# Substitutions in a nanobody against a DUF4406 domain-containing protein

The nanobody covered a largely helical surface of its target, a DUF4406 domain-containing protein. Leucine, phenylalanine, methionine and alanine side chains formed a nonpolar patch, accompanied by positively charged residues and a strand near the C terminus.

Target sequence: MKLVYVAHPYGGDEKNAQAVKQIIEDLTEGSHPLLANHTIIAMHTPDGIPSIELLQAVYVSPIHQQGFMYEGTPYLAGLQKCLELLRRCDVLLLCGDWQNSKGCLAEFGFAMARKMPIVFENINNYYELI

Starting nanobody: QVQLQESGGGLVQTGGSLRLSCKASGRPISDYVMAWSRQAPGKQREFVASIRGSDGITYYSGSVKGRFTVSRDNAKETVYLQMNDLKPEDSAVYYCAAFLLRETDDYASVEDYWGRGTQVTVSS

Predicted structure:
């Protein structure tokens, strides 16, 4: 069973926590568009990831795990805890407007350096030139 | 510690091309995930492209798909962004960034380093 880390912009905004909740519910119920294909395109995984593995995954949401402490946590301390969760996961799932989030970019940089499997919730974000 | 210096920005007509350079000093670029971001007036920075310094694997934002190419020269400690078929919406300050993973059994962190930026202006 895969552990999938859900990276999404937060900024202390409850709308972002709700968006992540909806994404995880849709993936778990099998209704998310990402599961439309048999195989999910992923970085660092040349054959992709079978969509059944995301359907059956355990989702790790740092927003729901630690987001309620956001206002009282310095950025670097919060990021260190998020990276501790991420490095214990099997897959990074990048969601929402992650390209404009400092936290999501740090998580992306970590996964790139470590060659972790990376899945983009919006497949239009993905373009790799080997 | 790495210091990043961008160059190659300027004014170009729609449909034109520019090549940006990012010179790194301090540590080898092979130690980093290198990236280009951009910021237009009144907007937040956004990711453009990245290249992993260790093996050269690249990734691009969908907005630049097929038009921009990131590359590197490890001997010169330089990363490039070739920008083709430029559009007015590509006008921005372009920033070079470097991400360094530091990891032990008990600790993980990411350090990010940014250059000062180079202006790209695409005229109609």

Every structure and binding outcome here was a computed prediction, not a measurement. Residues are numbered sequentially along each chain, not by an antibody scheme.

At the start, the binder's CDR3 loop lay against target Leu83, Arg87, Phe110 and Arg114. Its CDR2 loop reached target His44, Lys115 and the terminal strand, while framework Phe47 rested on target Gln99 and Phe108. Each candidate was built from the current lead, the best design so far.

## Tyrosine in place of Glu103, tryptophan in place of Tyr107, isoleucine in place of Ser109

The predicted affinity for this trio showed a steep decline from the starting design. Binder Glu103 had formed salt bridges with target Arg87 and Arg114, while the other two residues only grazed the surface. The candidate could not be placed reliably. Losing the acid was a plausible cause, though it was not tested alone.

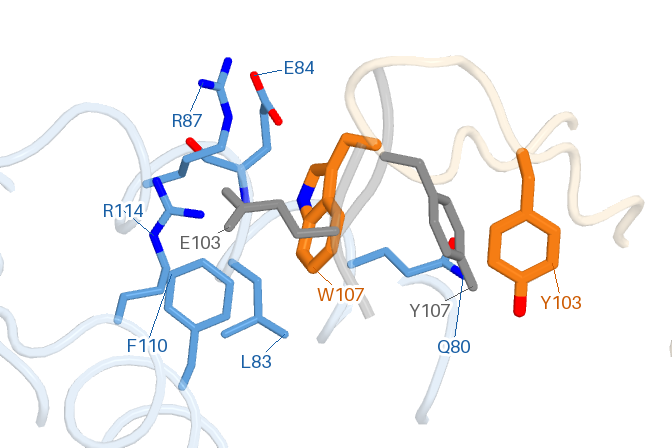
Tryptophan in place of Tyr107 and tyrosine in place of Glu103, with old side chains gray, new ones orange and target residues, including Arg87 and Arg114, blue. Only one of the repeated predictions is pictured each time, with dashes for its possible hydrogen bonds; some don't hold up in repeat predictions, and the text doesn't count them.

## Glutamine in place of Ser109

Glutamine alone was evaluated here, and the result was a far tighter predicted binder than the current lead. Serine had scarcely reached target Leu83. The longer amide hydrogen-bonded to the backbone of target Leu76 and lay against Leu79, suggesting that reach mattered. Binder Asp112 also gained a salt bridge with target Lys102. This candidate became the lead.

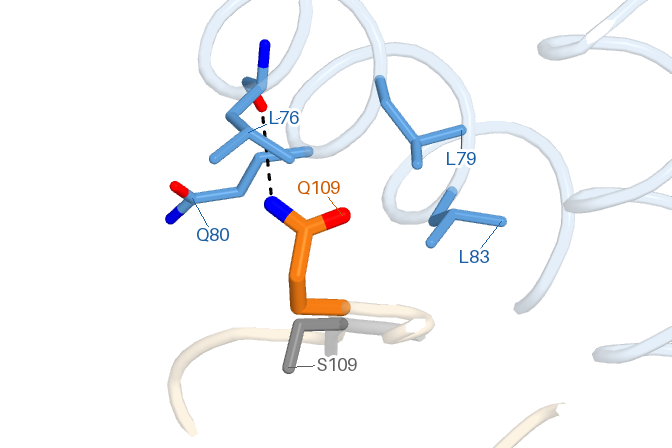
Glutamine in place of Ser109, beside target Leu76, Leu79, Gln80 and Leu83.

## Tyrosine in place of Val33

The tyrosine variant's computed affinity fell sharply. Valine, in the binder's CDR1, had fitted against target Met112 and Ala113. No dependable binding arrangement emerged with tyrosine, perhaps because its ring needed more room than this helix face offered.

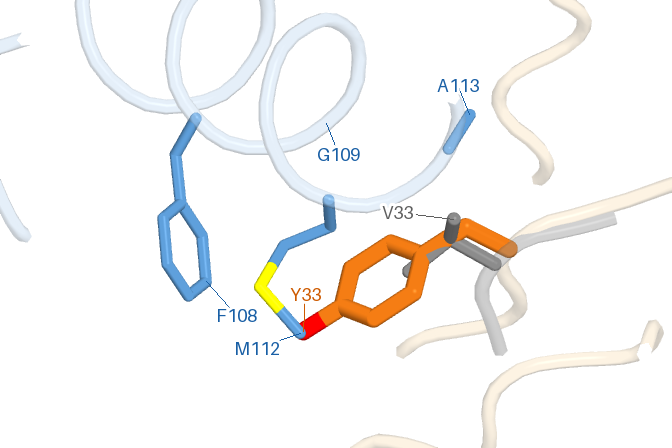
Tyrosine in place of Val33, near target Met112 and Ala113.

## Glycine in place of Phe99, histidine in place of Tyr107, leucine in place of Asp112

Against the target, this candidate was predicted to be a far worse binder than the current lead. The three original CDR3 residues had met target Leu105, Gln80 and Lys102, respectively. Removing both a packing ring and a salt bridge may have been costly, but the modelled complex was too uncertain to show new contacts.

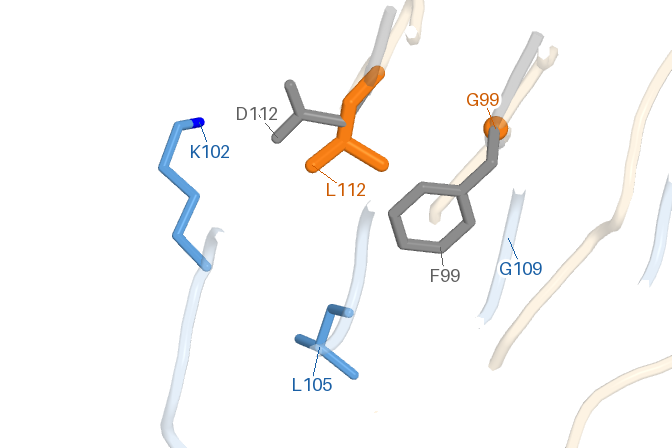
Leucine in place of Asp112 and glycine in place of Phe99, laid onto the earlier pose beside target Lys102, Leu105 and Gly109.

## Leucine in place of Thr58, threonine in place of Tyr59, valine in place of Ala108

The affinity prediction for these substitutions was an improvement over the current lead. Binder positions 58 and 108 had made only glancing contacts. Now leucine met target Leu129, and valine settled against target Leu83, Glu84, Arg87 and Phe110. Threonine kept only target Phe108 from the tyrosine's broad, mostly aromatic set of neighbors.

Elsewhere, binder Phe47 gained a backbone hydrogen bond with target Gln99, and binder Gln109 left target Leu79. The added nonpolar packing may have outweighed the losses. All three substitutions were carried forward.

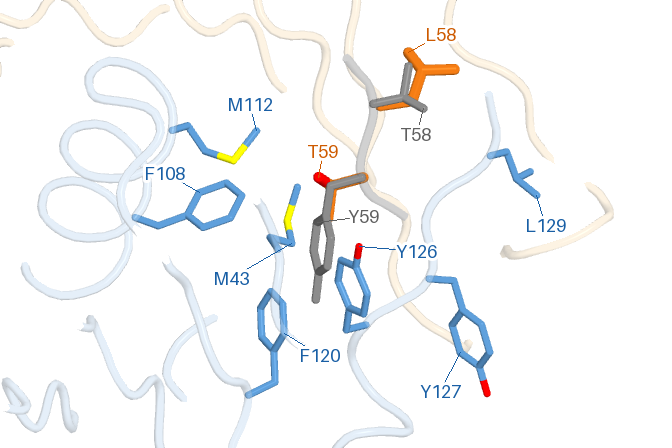
Threonine in place of Tyr59 and leucine in place of Thr58, near target Phe108, Tyr127 and Leu129.

## Tyrosine in place of Ile57, lysine in place of Thr59, tyrosine in place of Thr104

When this combination was evaluated, it gave a much looser predicted binder than the current lead. The nanobody docked differently, with its new lysine pairing with target Asp47. Neither tyrosine found a lasting partner, whereas binder Ile57 had touched target Ile130 and the backbone of binder Thr104 had bonded to target Arg87. The new salt bridge apparently did not compensate.

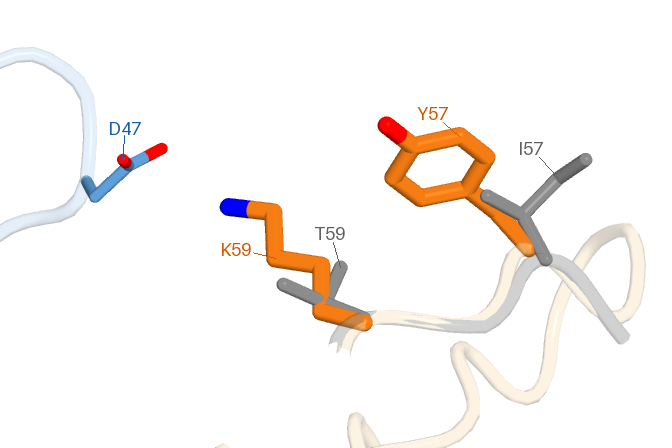
Lysine in place of Thr59 and tyrosine in place of Ile57, with target Asp47 and the old binder laid onto the new pose.

## Valine in place of Thr104, threonine in place of Gln109, serine in place of Asp112

This variant's expected affinity decreased greatly. In the lead, these binder positions had supplied hydrogen bonds to target Arg87 and Leu76 and the salt bridge to Lys102. The shorter threonine and serine may have fallen short of their partners, although no trustworthy structure confirmed it.

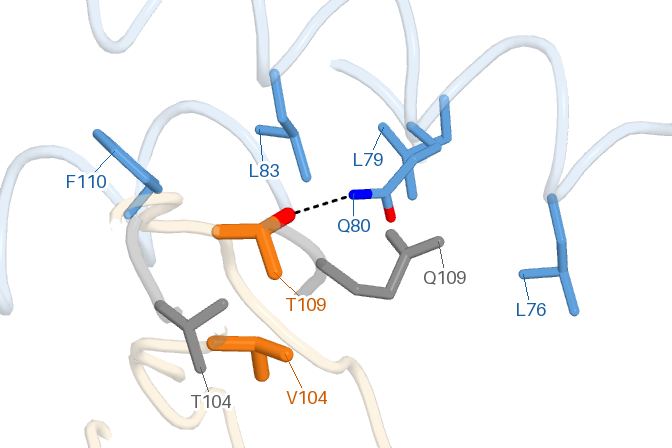
Threonine in place of Gln109 and valine in place of Thr104, with target Leu76, Leu83 and Phe110.

## Asparagine in place of Tyr107, alanine in place of Val108, proline in place of Asp112

Toward the target, this candidate was modelled as a much poorer binder than the current lead. The nanobody shifted, and its positions 107 and 108 lost their hold on the target helix bearing Gln80 and Arg87. Proline touched target Leu79 but could not replace the salt bridge to Lys102, which now lay near the like-charged binder Arg45. Even binder Asp55 lost its bridge to target Lys115, so the disturbance extended beyond CDR3.

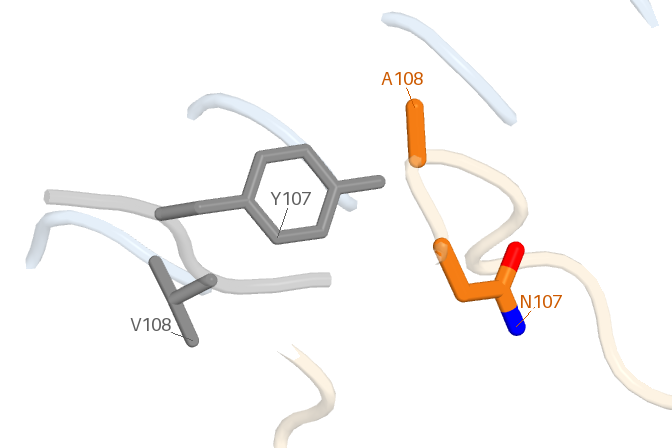
Alanine in place of Val108 and asparagine in place of Tyr107, with the old binder laid onto the new pose and no target residue close enough to draw.

## Glycine in place of Thr104, proline in place of Val108, glycine in place of Asp112

The computed affinity for this set marked a large decline from the current lead. The substitutions removed the valine that sat against target Leu83 and Phe110 and the acid paired with target Lys102. No reliable placement emerged. Two flexible glycines and a constrained proline could also have reshaped the loop.

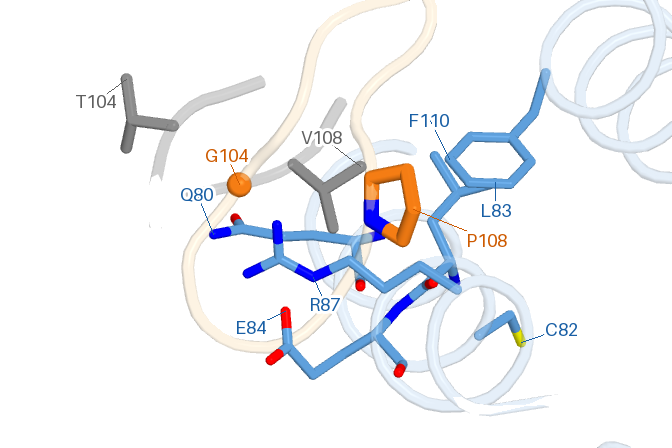
Proline in place of Val108 and glycine in place of Thr104, laid onto the earlier pose near target Leu83, Arg87 and Phe110.

## Tyrosine in place of Thr59, asparagine in place of Tyr107, alanine in place of Gln109

Evaluated together, these substitutions yielded a far looser predicted binder than the current lead. The replaced residues had contacted target Phe108, Gln80 and Leu76, respectively, and the new interface remained unresolved. Because earlier leads had accommodated tyrosine at binder position 59, the CDR3 changes seemed the likelier cause.

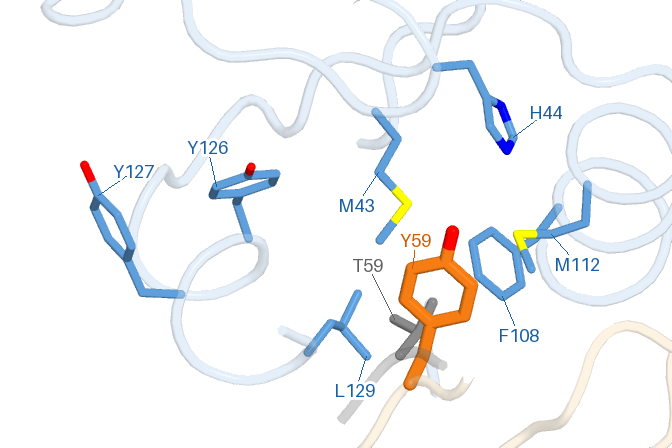
Tyrosine in place of Thr59, among target Met43, Phe108, Tyr126 and Tyr127.

## Alanine in place of Ile57, phenylalanine in place of Leu101, threonine in place of Tyr107

This variant's predicted affinity increased. Phenylalanine kept leucine's contacts with target Phe110 and Ala113 and added Leu83 and Gly109. Glycine leaves room on a helix face, which plausibly suited a flat ring. Alanine and threonine gave up packing against target Ile130 and Gln80, respectively, and only brushed the surface.

Binder Val33 also gained target Gly109, while binder Gln109 lost its hydrogen bond to target Leu76. No substitution could be credited alone, and all three entered the lead.

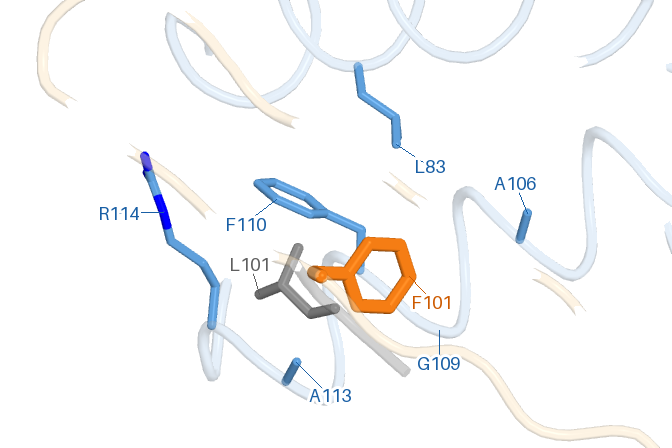
Phenylalanine in place of Leu101, beside target Leu83, Gly109, Phe110 and Ala113.

## Threonine in place of Ser50, serine in place of Arg52, leucine in place of Phe101

For this target, the candidate was predicted to be a worse binder than the current lead. Binder Arg52 had hydrogen-bonded to target His44 and the Met112 backbone, and the short serine kept neither bond. Leucine touched target Arg114 but relinquished Leu83 and Gly109. Threonine's new packing against target Met112 apparently did not offset these losses.

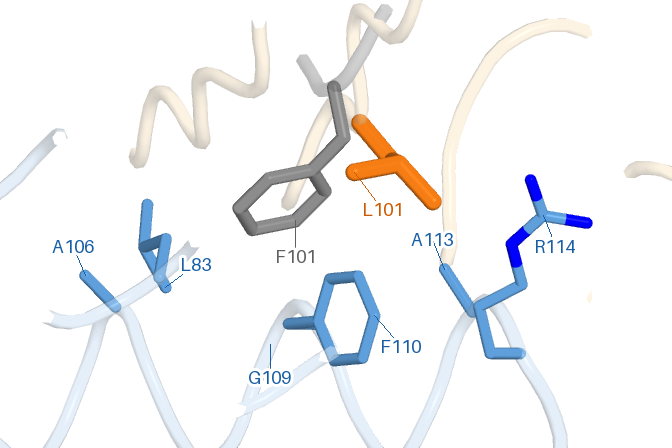
Leucine in place of Phe101, with target Leu83, Phe110, Ala113 and Arg114.

## Serine in place of Thr59, methionine in place of Phe99, threonine in place of Val110

The affinity prediction here was a sharp decline from the current lead. Serine traded target Met43 and Phe108 for Leu129, methionine traded target Leu105 and Ala106 for Gly109, and threonine brought a polar side chain against target Leu79 and Leu83. Binder Val33 and Phe47 lost target Met112 and Trp98, respectively. Poorer nonpolar packing probably outweighed new hydrogen bonds from binder Lys65 to the target's terminal backbone.

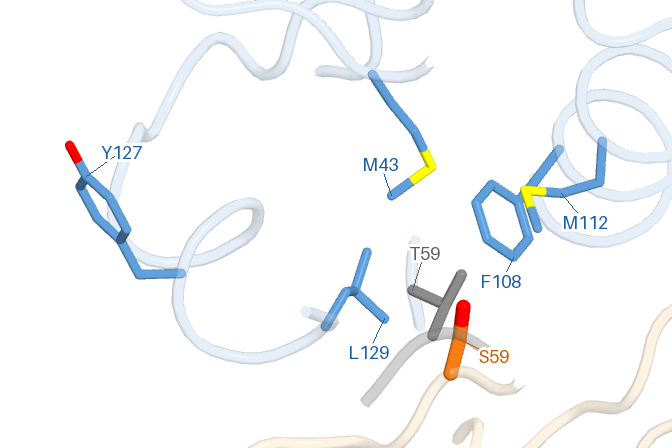
Serine in place of Thr59, near target Met43, Phe108 and Leu129.

## Arginine in place of Asp112

It was a single charge reversal that was evaluated, and the result was a much looser predicted binder than the current lead. In that lead, the aspartate hydrogen-bonded to target Tyr75, having paired with Lys102 in earlier designs. Arginine held no stable contact, and the nanobody adopted another orientation. Its length or positive charge may have been unsuitable here.

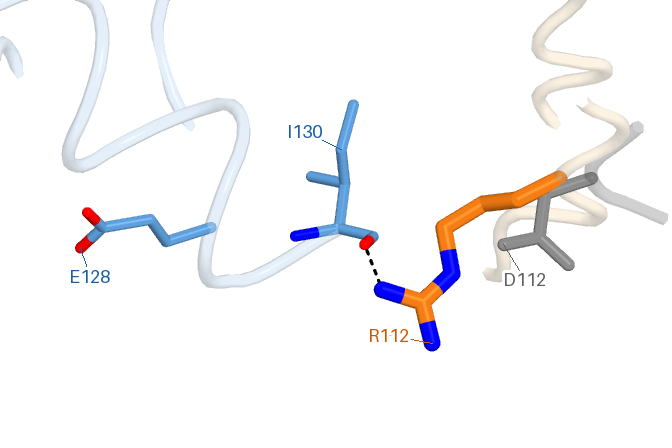
Arginine in place of Asp112, with target Glu128 and Ile130 and the old binder laid onto the new pose.

## Isoleucine in place of Val33, glutamate in place of Asp106, methionine in place of Val110

This variant's modelled affinity dropped steeply. Isoleucine kept target Met112 and Ala113 but lost Gly109, while methionine exchanged target Gln80 and Leu83 for Ala106. Glutamate stayed as peripheral as aspartate, and binder Phe99 lost target Leu105. Despite some new contacts elsewhere, larger side chains may have disturbed the close fit of the valines.

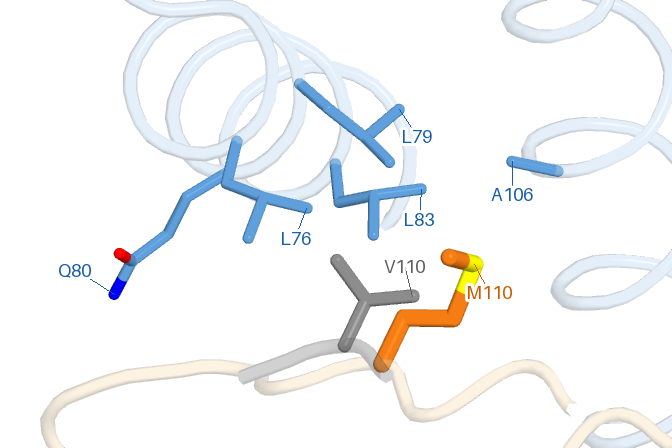
Methionine in place of Val110, near target Leu79, Leu83 and Ala106.

## The resulting design

The best design was the lead formed by adding Ala57, Phe101 and Thr107 to the earlier Gln109, Leu58, Thr59 and Val108. It was predicted to bind far better than the start, with a confidently modelled interface.

Final sequence: QVQLQESGGGLVQTGGSLRLSCKASGRPISDYVMAWSRQAPGKQREFVASIRGSDGALTYSGSVKGRFTVSRDNAKETVYLQMNDLKPEDSAVYYCAAFLFRETDDTVQVEDYWGRGTQVTVSS

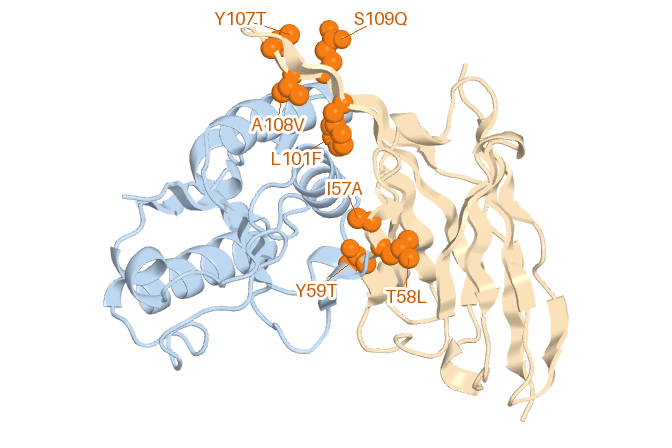
The final complex, with the target pale blue, the binder pale orange and side chains that differ from the start as orange spheres.

## What this target wanted from a binder

The predictions favored closely fitted nonpolar side chains on the target helices. Binder Phe101 and Val108 covered target Leu83 and Phe110, binder Phe47 and Phe99 met target Leu105, and compact valines suited binder positions 33 and 110. Most of these preferences were inferred from contacts and grouped substitutions.

Around that core, the favored designs kept acids at binder Glu103 and Asp55, facing target Arg87, Arg114 and Lys115, and a long hydrogen-bond donor at binder Arg52. Single substitutions gave the clearest support for binder Val33, Asp112 and Gln109, although the glutamine's hydrogen bond did not persist in the final model.

The predictions disfavored a bulky ring at binder position 33, arginine at 112, and combinations that stripped away polar anchors or put glycine and proline into the contacting part of CDR3.